# Tuning a minibinder against a Gluconobacter Hint domain protein

The target is a Hedgehog/Intein (Hint) domain-containing protein from Gluconobacter, or possibly one domain of it: MAATTITVGDVVKWRGSLHVIAEIQSGNAALCPVFPTRTIRHRADILIEFPDTLHLGLVDGALIRCEPFVFHNACKLTKDGSLSPALLCRMRRAIEREMDARRVEAGVAKYLVR

The starting design is a 66-residue minibinder: MAKSSWLRFSKPVKTKNGTYNIASLRLGDGAEVQLVDEDGRTLRRRLARDDREAKRIIERIARRLQ

Here is the predicted structure of the unmutated complex.
Amino acid sequence: MAATTITVGDVVKWRGSLHVIAEIQSGNAALCPVFPTRTIRHRADILIEFPDTLHLGLVDGALIRCEPFVFHNACKLTKDGSLSPALLCRMRRAIEREMDARRVEAGVAKYLVR
Amino acid sequence: MAKSSWLRFSKPVKTKNGTYNIASLRLGDGAEVQLVDEDGRTLRRRLARDDREAKRIIERIARRLQ
Repeated sequence: MAATTITVGDVVKWRGSLHVIAEIQSGNAALCPVFPTRTIRHRADILIEFPDTLHLGLVDGALIRCEPFVFHNACKLTKDGSLSPALLCRMRRAIEREMDARRVEAGVAKYLVR
Repeated sequence: MAKSSWLRFSKPVKTKNGTYNIASLRLGDGAEVQLVDEDGRTLRRRLARDDREAKRIIERIARRLQ
């Protein structure tokens, strides 16, 4: 049985929680957590909408928190599905927005932002 | 080459308490350095102005873990 290859846009499970792969390089993965709720609690949250909820088995609703963290052991991730191209695009844009916001906030917090 | 790459550096550090990952993600012209445990929890975040500062922060955290 051949090992399943994971790639950007795959939904993976790690220690009982779902994540989306935003990027993979050299055995490292940038992961965004998936929460099984429609309640937005973070500015980087994007809702997973129909029909993506159906395709991912998340019929009660879910969101992606587009706040990536780096996991060093990508080979231990198990694939549960994949995002549609449109949802992947939405996630990538949300990641860029959050990273840009953090960059601006860092400058303002230091009041040295020029 | 990939457009919009976020992953910059990653340094796993094996300790008596498990393996931690110290990594940086792109943040505009700078970076965000993260300390992540084996369970995927982010224990610490540090902002860096550029990749050079990010590398210094990564090495500092790595030394403190050992």

The site has a helical side, where target Glu96, Arg102 and Arg103 surround the nonpolar Ile95 and Met99. Alongside it, target strands and loops present a hydrophobic patch of Pro68, Phe69 and Val70, bordered by Trp14, Arg15, Glu23, Asn28, Glu67 and His72. The binder covers this surface with its own strands and loops.

All structures and binding effects described here are computed and would need experiments to confirm them. Each trial mutates the best design so far, called the parent sequence, and is compared with it.

## 1. R26Q

Suppose we introduce R26Q. What happens to binding?

Prediction: Binding decreases sharply. In the parent sequence, Arg26 on the binder's second strand forms a salt bridge with target Glu96. Glutamine is polar but uncharged, and the variant finds no dependable binding position. The charge pair probably helps anchor the binder, and Arg26 stays.

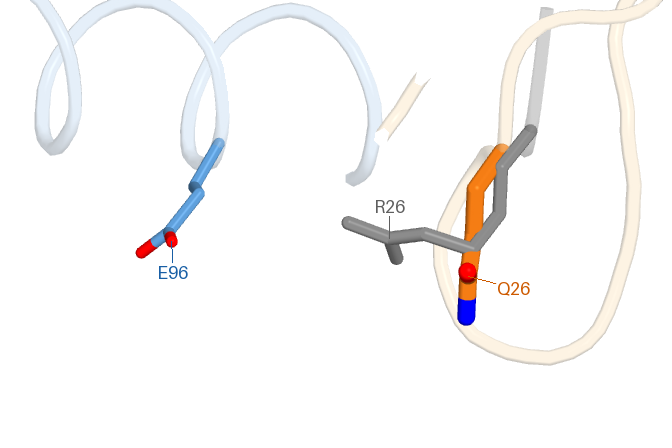
R26Q beside target Glu96, with the old side chain in gray, the new one in orange and the target in blue. In every panel, a dashed line is a polar contact in that particular model; the discussion ignores those that don't recur across predictions.

## 2. E38F

The E38F variant and the parent sequence bind about equally: true or false?

Prediction: False; the variant is expected to bind worse. Glu38, in a binder loop, only grazes target Trp14 and Arg15. Phenylalanine lies against Arg15 and makes a backbone hydrogen bond to Trp14. These added contacts do not explain the loss, and the mutation is dropped.

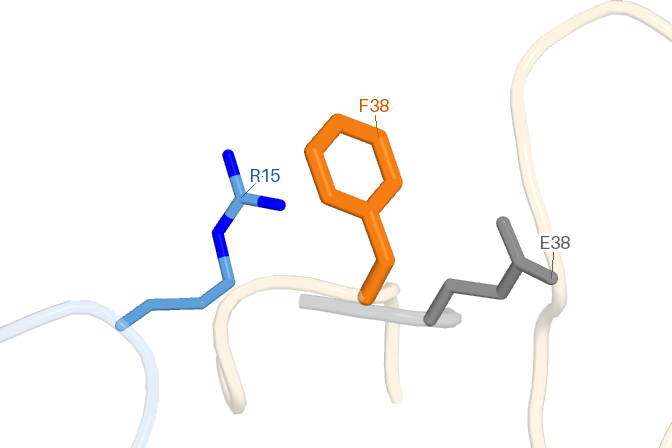
E38F beside target Arg15.

## 3. L7Y/D39Q

True or false: L7Y/D39Q strengthens binding?

Prediction: False; modelled binding gets weaker. Both positions lie in binder loops. Leu7 nestles among target Glu23, Ile24, Gln25, Ala30 and Val70, while Asp39 forms a salt bridge with target Arg15. The variant cannot be placed reliably. Tyrosine's bulk, the lost charge or both could be responsible, and neither mutation is kept.

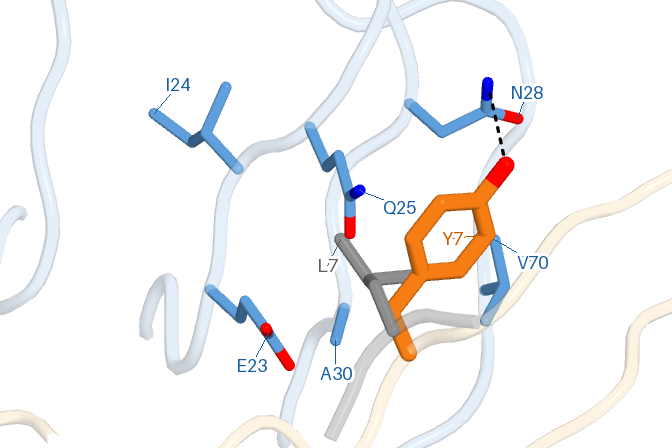
L7Y among target Glu23, Ile24, Gln25, Asn28, Ala30 and Val70.

## 4. R26M/G40W

Is R26M/G40W worth making?

Prediction: Probably not; binding is predicted to fall steeply. Methionine cannot keep binder Arg26's salt bridge to target Glu96, and tryptophan puts a large ring where the binder's loop residue Gly40 just brushes target Phe69. No convincing bound arrangement emerges. The result echoes R26Q, though the tryptophan may also contribute, and both are discarded.

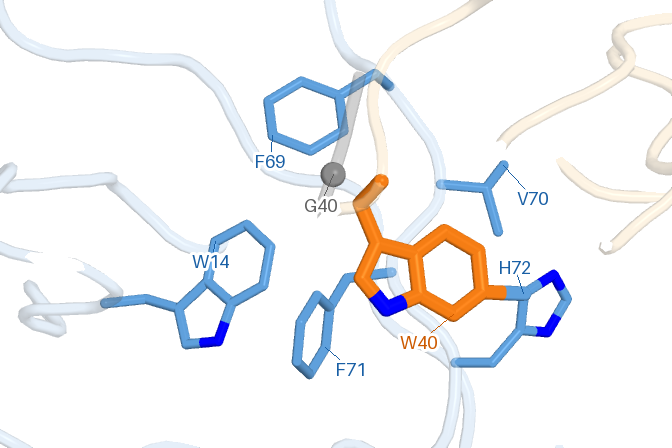
G40W near target Trp14, Phe69, Val70, Phe71 and His72.

## 5. G30Q/G40P

Is G30Q/G40P likely to make the binder stickier?

Prediction: Yes, it is expected to be stickier. Binder Pro40 rests against target Trp14 and Phe69, where glycine hardly reached Phe69. Proline's compact nonpolar ring suits aromatic neighbors and may also steady the loop. On the binder's third strand, Gly30 had no lasting contact, while Gln30 skims target Arg103, Ala106 and Lys110. Binder Leu7 loses touch with target Ile24.

The contacts point toward proline, but this trial cannot divide the credit. Both mutations enter the parent sequence.

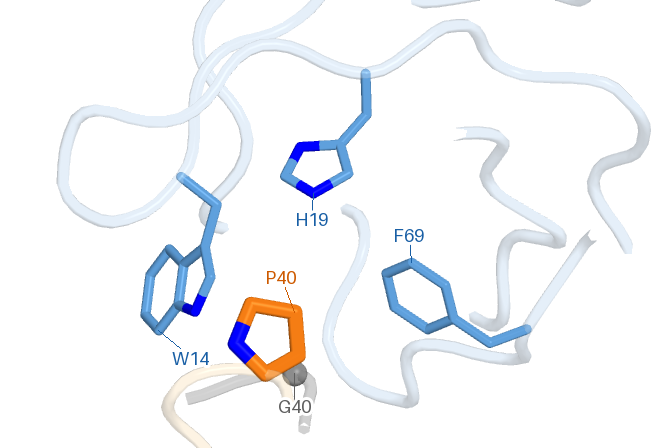
G40P with target Trp14, His19 and Phe69.

## 6. L7N

What happens to binding if we introduce L7N?

Prediction: Computed binding drops greatly. Binder Leu7 now touches target Glu23, Gln25, Asn28 and Val70, and its backbone hydrogen-bonds to Glu23. With polar asparagine there, the binder's placement becomes uncertain. This spot seems to need leucine's nonpolar surface, which the parent sequence retains.

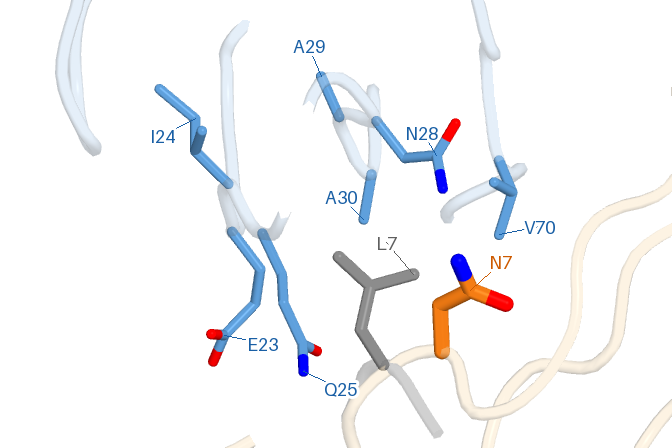
L7N among target Glu23, Ile24, Gln25, Asn28, Ala29, Ala30 and Val70.

## 7. L27P/Q30R

L27P/Q30R leaves binding about equal to that of the parent sequence: true or false?

Prediction: False; the variant is predicted to bind far worse. Binder Leu27 lies against target Met99 and Arg102, and binder Gln30 sits near target Arg103 and Lys110. Proline lacks a backbone NH and may disrupt the second strand, while arginine brings positive charge toward a positive patch. Either could explain why no trustworthy complex emerges, and neither is kept.

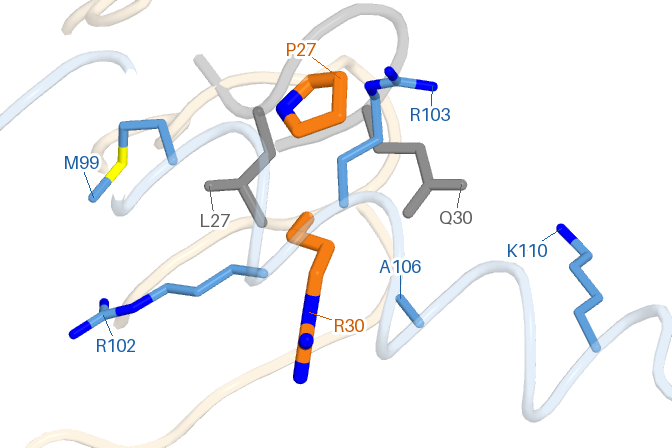
L27P/Q30R facing target Met99, Arg102, Arg103, Ala106 and Lys110.

## 8. S10V

True or false: S10V tightens binding?

Prediction: False; modelled binding weakens. Ser10, on the binder's first strand, hydrogen-bonds to target Asn28. Valine trades that bond for packing against Asn28 and Val70. Elsewhere, binder Leu7 reaches target Ala30, and target Val70 gains binder Val36 but loses binder Leu25. The new packing apparently does not repay these losses, so serine stays.

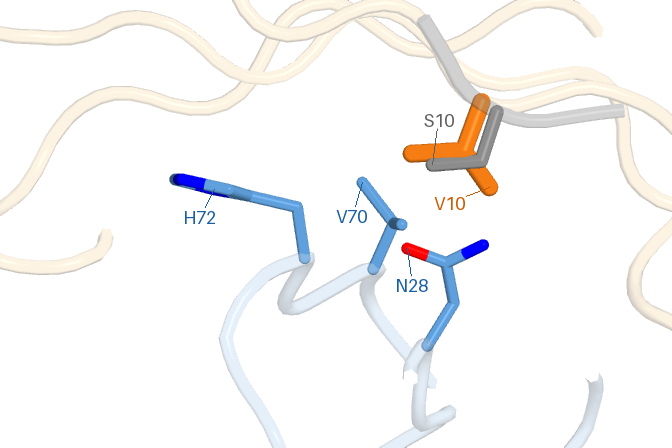
S10V near target Asn28, Val70 and His72.

## 9. L25W

Would L25W pay off?

Prediction: Probably not; a fall in binding is expected. Leu25, on the binder's second strand, contacts target Pro68, Val70 and Met99. Tryptophan adds Ala30 and Phe69 but gives up Val70. Binder Gln34 loses its hydrogen bond to the target Pro68 backbone and its contact with Phe69, and binder Leu7 leaves target Asn28. The larger ring seems to displace useful neighbors, and Leu25 remains.

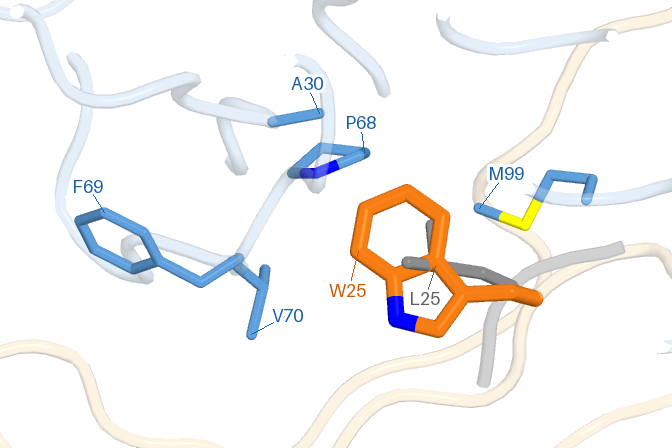
L25W among target Ala30, Pro68, Phe69, Val70 and Met99.

## 10. A23Y/L25W

Is A23Y/L25W likely to give a stickier binder?

Prediction: No, it is expected to be much less sticky. On the binder's second strand, Tyr23 touches target Val70 just as alanine did, while Trp25 spreads across the hydrophobic patch. Some contacts appear elsewhere, but binder Pro12 leaves target His72, and binder Gln34 again loses its bond to target Pro68.

The pair fares worse than L25W alone, suggesting that tyrosine adds crowding, at least beside Trp25. The parent sequence is unchanged.

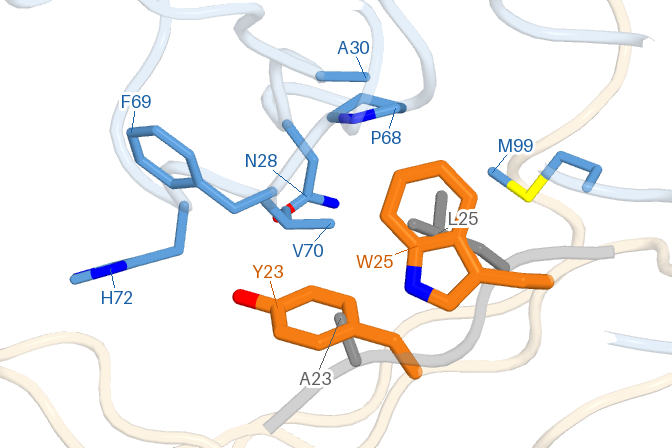
A23Y/L25W with target Asn28, Ala30, Pro68, Phe69, Val70, His72 and Met99.

## 11. G28I

Suppose we make G28I. How does binding respond?

Prediction: Computed binding decreases sharply. Gly28, in a binder loop, has only glancing contact with target Arg103. Isoleucine presses a nonpolar branch against the charged target Asp100, and binder Trp6 loses both its hydrogen bond and its packing with target Glu96. The loop may depend on glycine's small size or backbone freedom, and Gly28 stays.

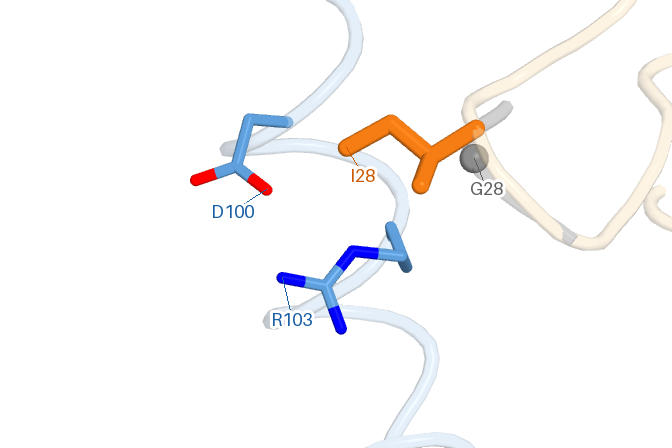
G28I near target Asp100 and Arg103.

## 12. L27A

Is L27A worth a try?

Prediction: Probably, yes; a gain in binding is predicted. Alanine on the binder's second strand keeps leucine's contact with target Met99 but no longer reaches Arg102. Binder Asp29 gains a salt bridge to target Arg103 and binder Glu32 settles against Met99, although binder Trp6 stops packing against target Glu96. A shorter side chain plausibly lets its neighbors fit the target helix better. Ala27 joins the parent sequence.

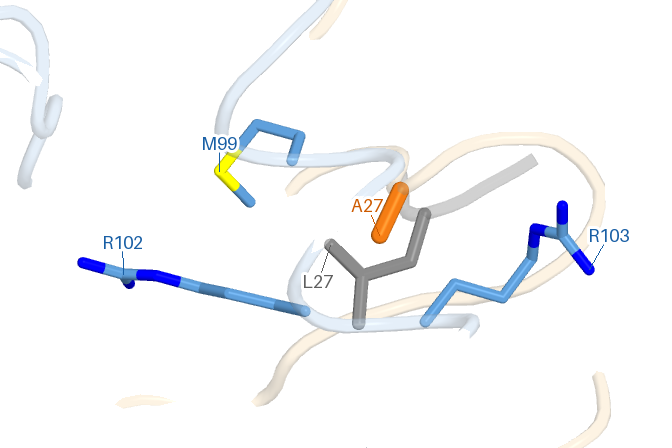
L27A facing target Met99, Arg102 and Arg103.

## 13. Q34M/E38Y

Q34M/E38Y binds about as well as the parent sequence: true or false?

Prediction: False; it is expected to bind far worse. Gln34, on the binder's third strand, hydrogen-bonds to the backbone of target Pro68 and Val70, which methionine's side chain cannot do. Binder Glu38 now makes backbone hydrogen bonds to target Trp14 and Arg15, and tyrosine replaces its charge with a ring. The variant has no reliable bound structure, so either mutation may be at fault. Both are dropped.

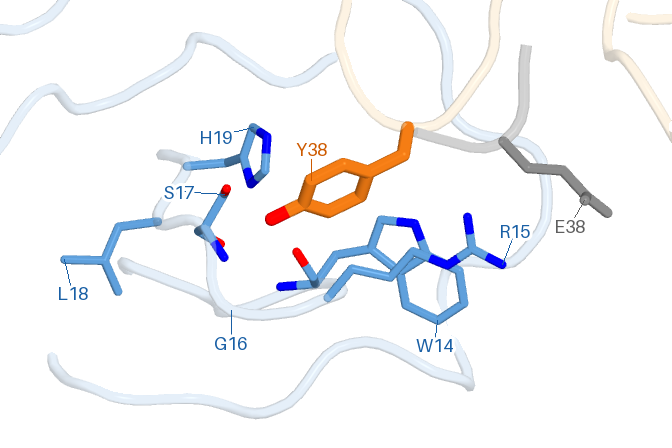
E38Y, with the variant overlaid on the parent sequence's bound position, near target Trp14 through His19.

## 14. E38L

True or false: E38L improves binding?

Prediction: False; modelled binding gets much weaker. Leucine could in principle keep binder Glu38's backbone bonds to target Trp14 and Arg15, yet the variant cannot be positioned with confidence. Together with E38F, this suggests that an acidic side chain suits the neighborhood of Arg15 better than a hydrophobic one. Glu38 stays.

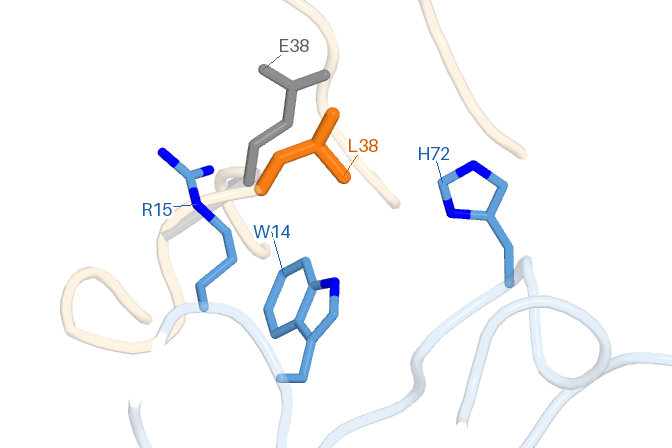
E38L near target Trp14, Arg15 and His72.

## 15. W6H

Is W6H likely to make the binder cling more tightly?

Prediction: No, a much looser hold is expected. Trp6, in the binder's opening loop, lies against target Arg92 and Ile95 and hydrogen-bonds to Glu23 and Glu96. Histidine keeps both bonds and touches Ile95 and Glu96, but loses Arg92. Since the bonds survive, tryptophan's broad ring is probably what matters, and it is retained.

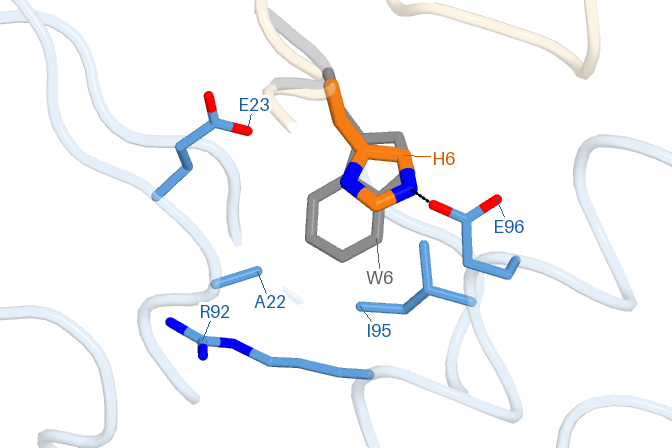
W6H among target Ala22, Glu23, Arg92, Ile95 and Glu96.

## 16. R45E

What does introducing R45E do to binding?

Prediction: Computed binding falls steeply. Arg45, on the binder's fourth strand, forms a salt bridge with target Glu67 while lying against the like-charged target Arg102. Glutamate pairs with Arg102 instead. Binder Pro40 gains contact with target Trp14, but binder Asp29 loses its bridge to target Arg103, and binder Glu38 its backbone bond to target Arg15.

Relieving one repulsion may create another with Glu67, and binder Glu32 already offers Arg102 a partner. Arg45 remains.

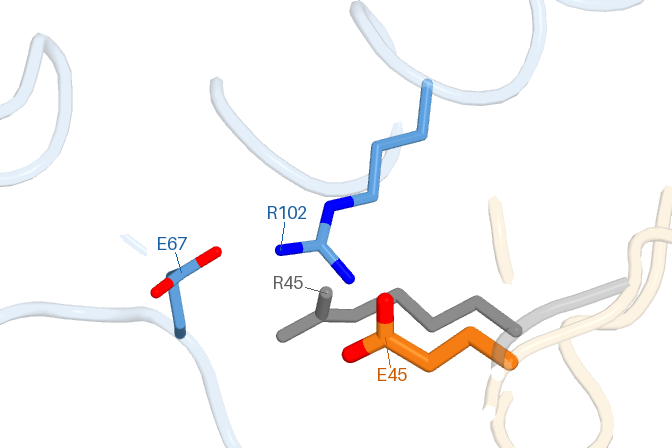
R45E with target Glu67 and Arg102.

## 17. Q30G

Is Q30G worth making?

Prediction: Probably, yes; binding is predicted to rise. Binder Gln30 leans on target Arg103, which glycine scarcely reaches. In exchange, the binder's Gly28 backbone hydrogen-bonds to target Asp100, and binder Pro40 and Arg45 gain packing against target Trp14 and Glu67, respectively. Glycine may let the adjoining loop settle against the helix.

The mutation is kept. Because it restores the starting residue, it suggests that proline drove the gain in trial 5, though L27A has since changed the surroundings.

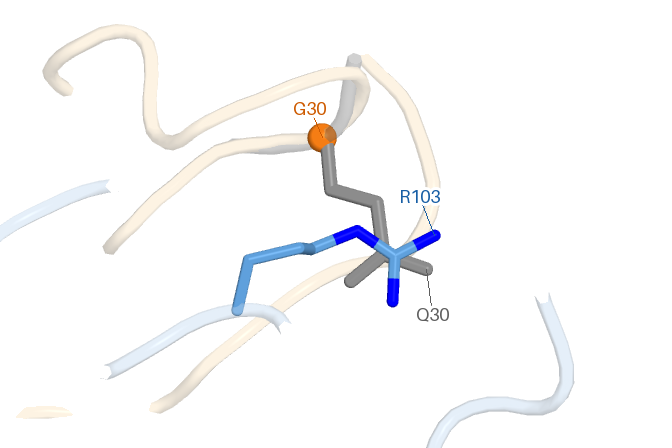
Q30G beside target Arg103.

## The final design

The best design overall carries L27A/G40P and is predicted to bind far better than the start, with a confidently modelled interface: MAKSSWLRFSKPVKTKNGTYNIASLRAGDGAEVQLVDEDPRTLRRRLARDDREAKRIIERIARRLQ

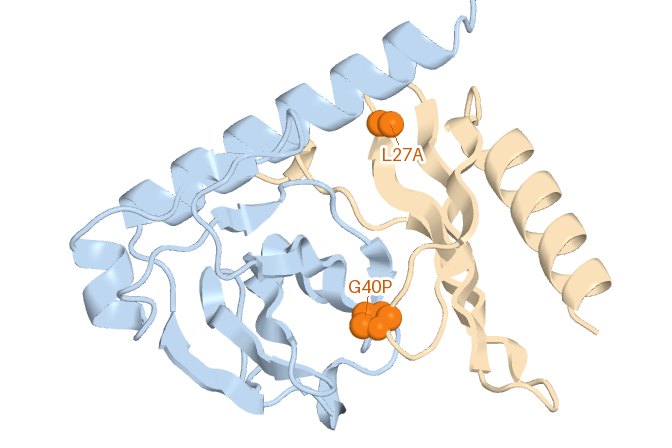
The final complex, with the target in pale blue, the binder in pale orange and the side chains of binder Ala27 and Pro40 as orange spheres.

## What this target wants from a binder

Along the target helix, the predictions favor a broad aromatic ring at binder position 6 and complementary charges nearby: binder Arg26 for target Glu96, Asp29 for Arg103 and Glu32 for Arg102. The last two pairings are seen in the models but never mutated. Small residues, the binder's Ala27, Gly28 and Gly30, appear to let this region fit closely.

Over the target's strands and loops, the predictions favor modest nonpolar side chains, as in binder Leu7, Ala23 and Leu25, with Pro40 against target Trp14, His19 and Phe69. Binder Ser10 and Gln34 supply hydrogen bonds, while binder Glu38 and Arg45 pair with target Arg15 and Glu67.

The predictions argue against crowding the hydrophobic patch with large rings, shrinking binder Trp6, making position 7 polar or enlarging Gly28. They also disfavor trading established polar partners for hydrophobic surface, or reversing a charge that sits between oppositely charged target residues.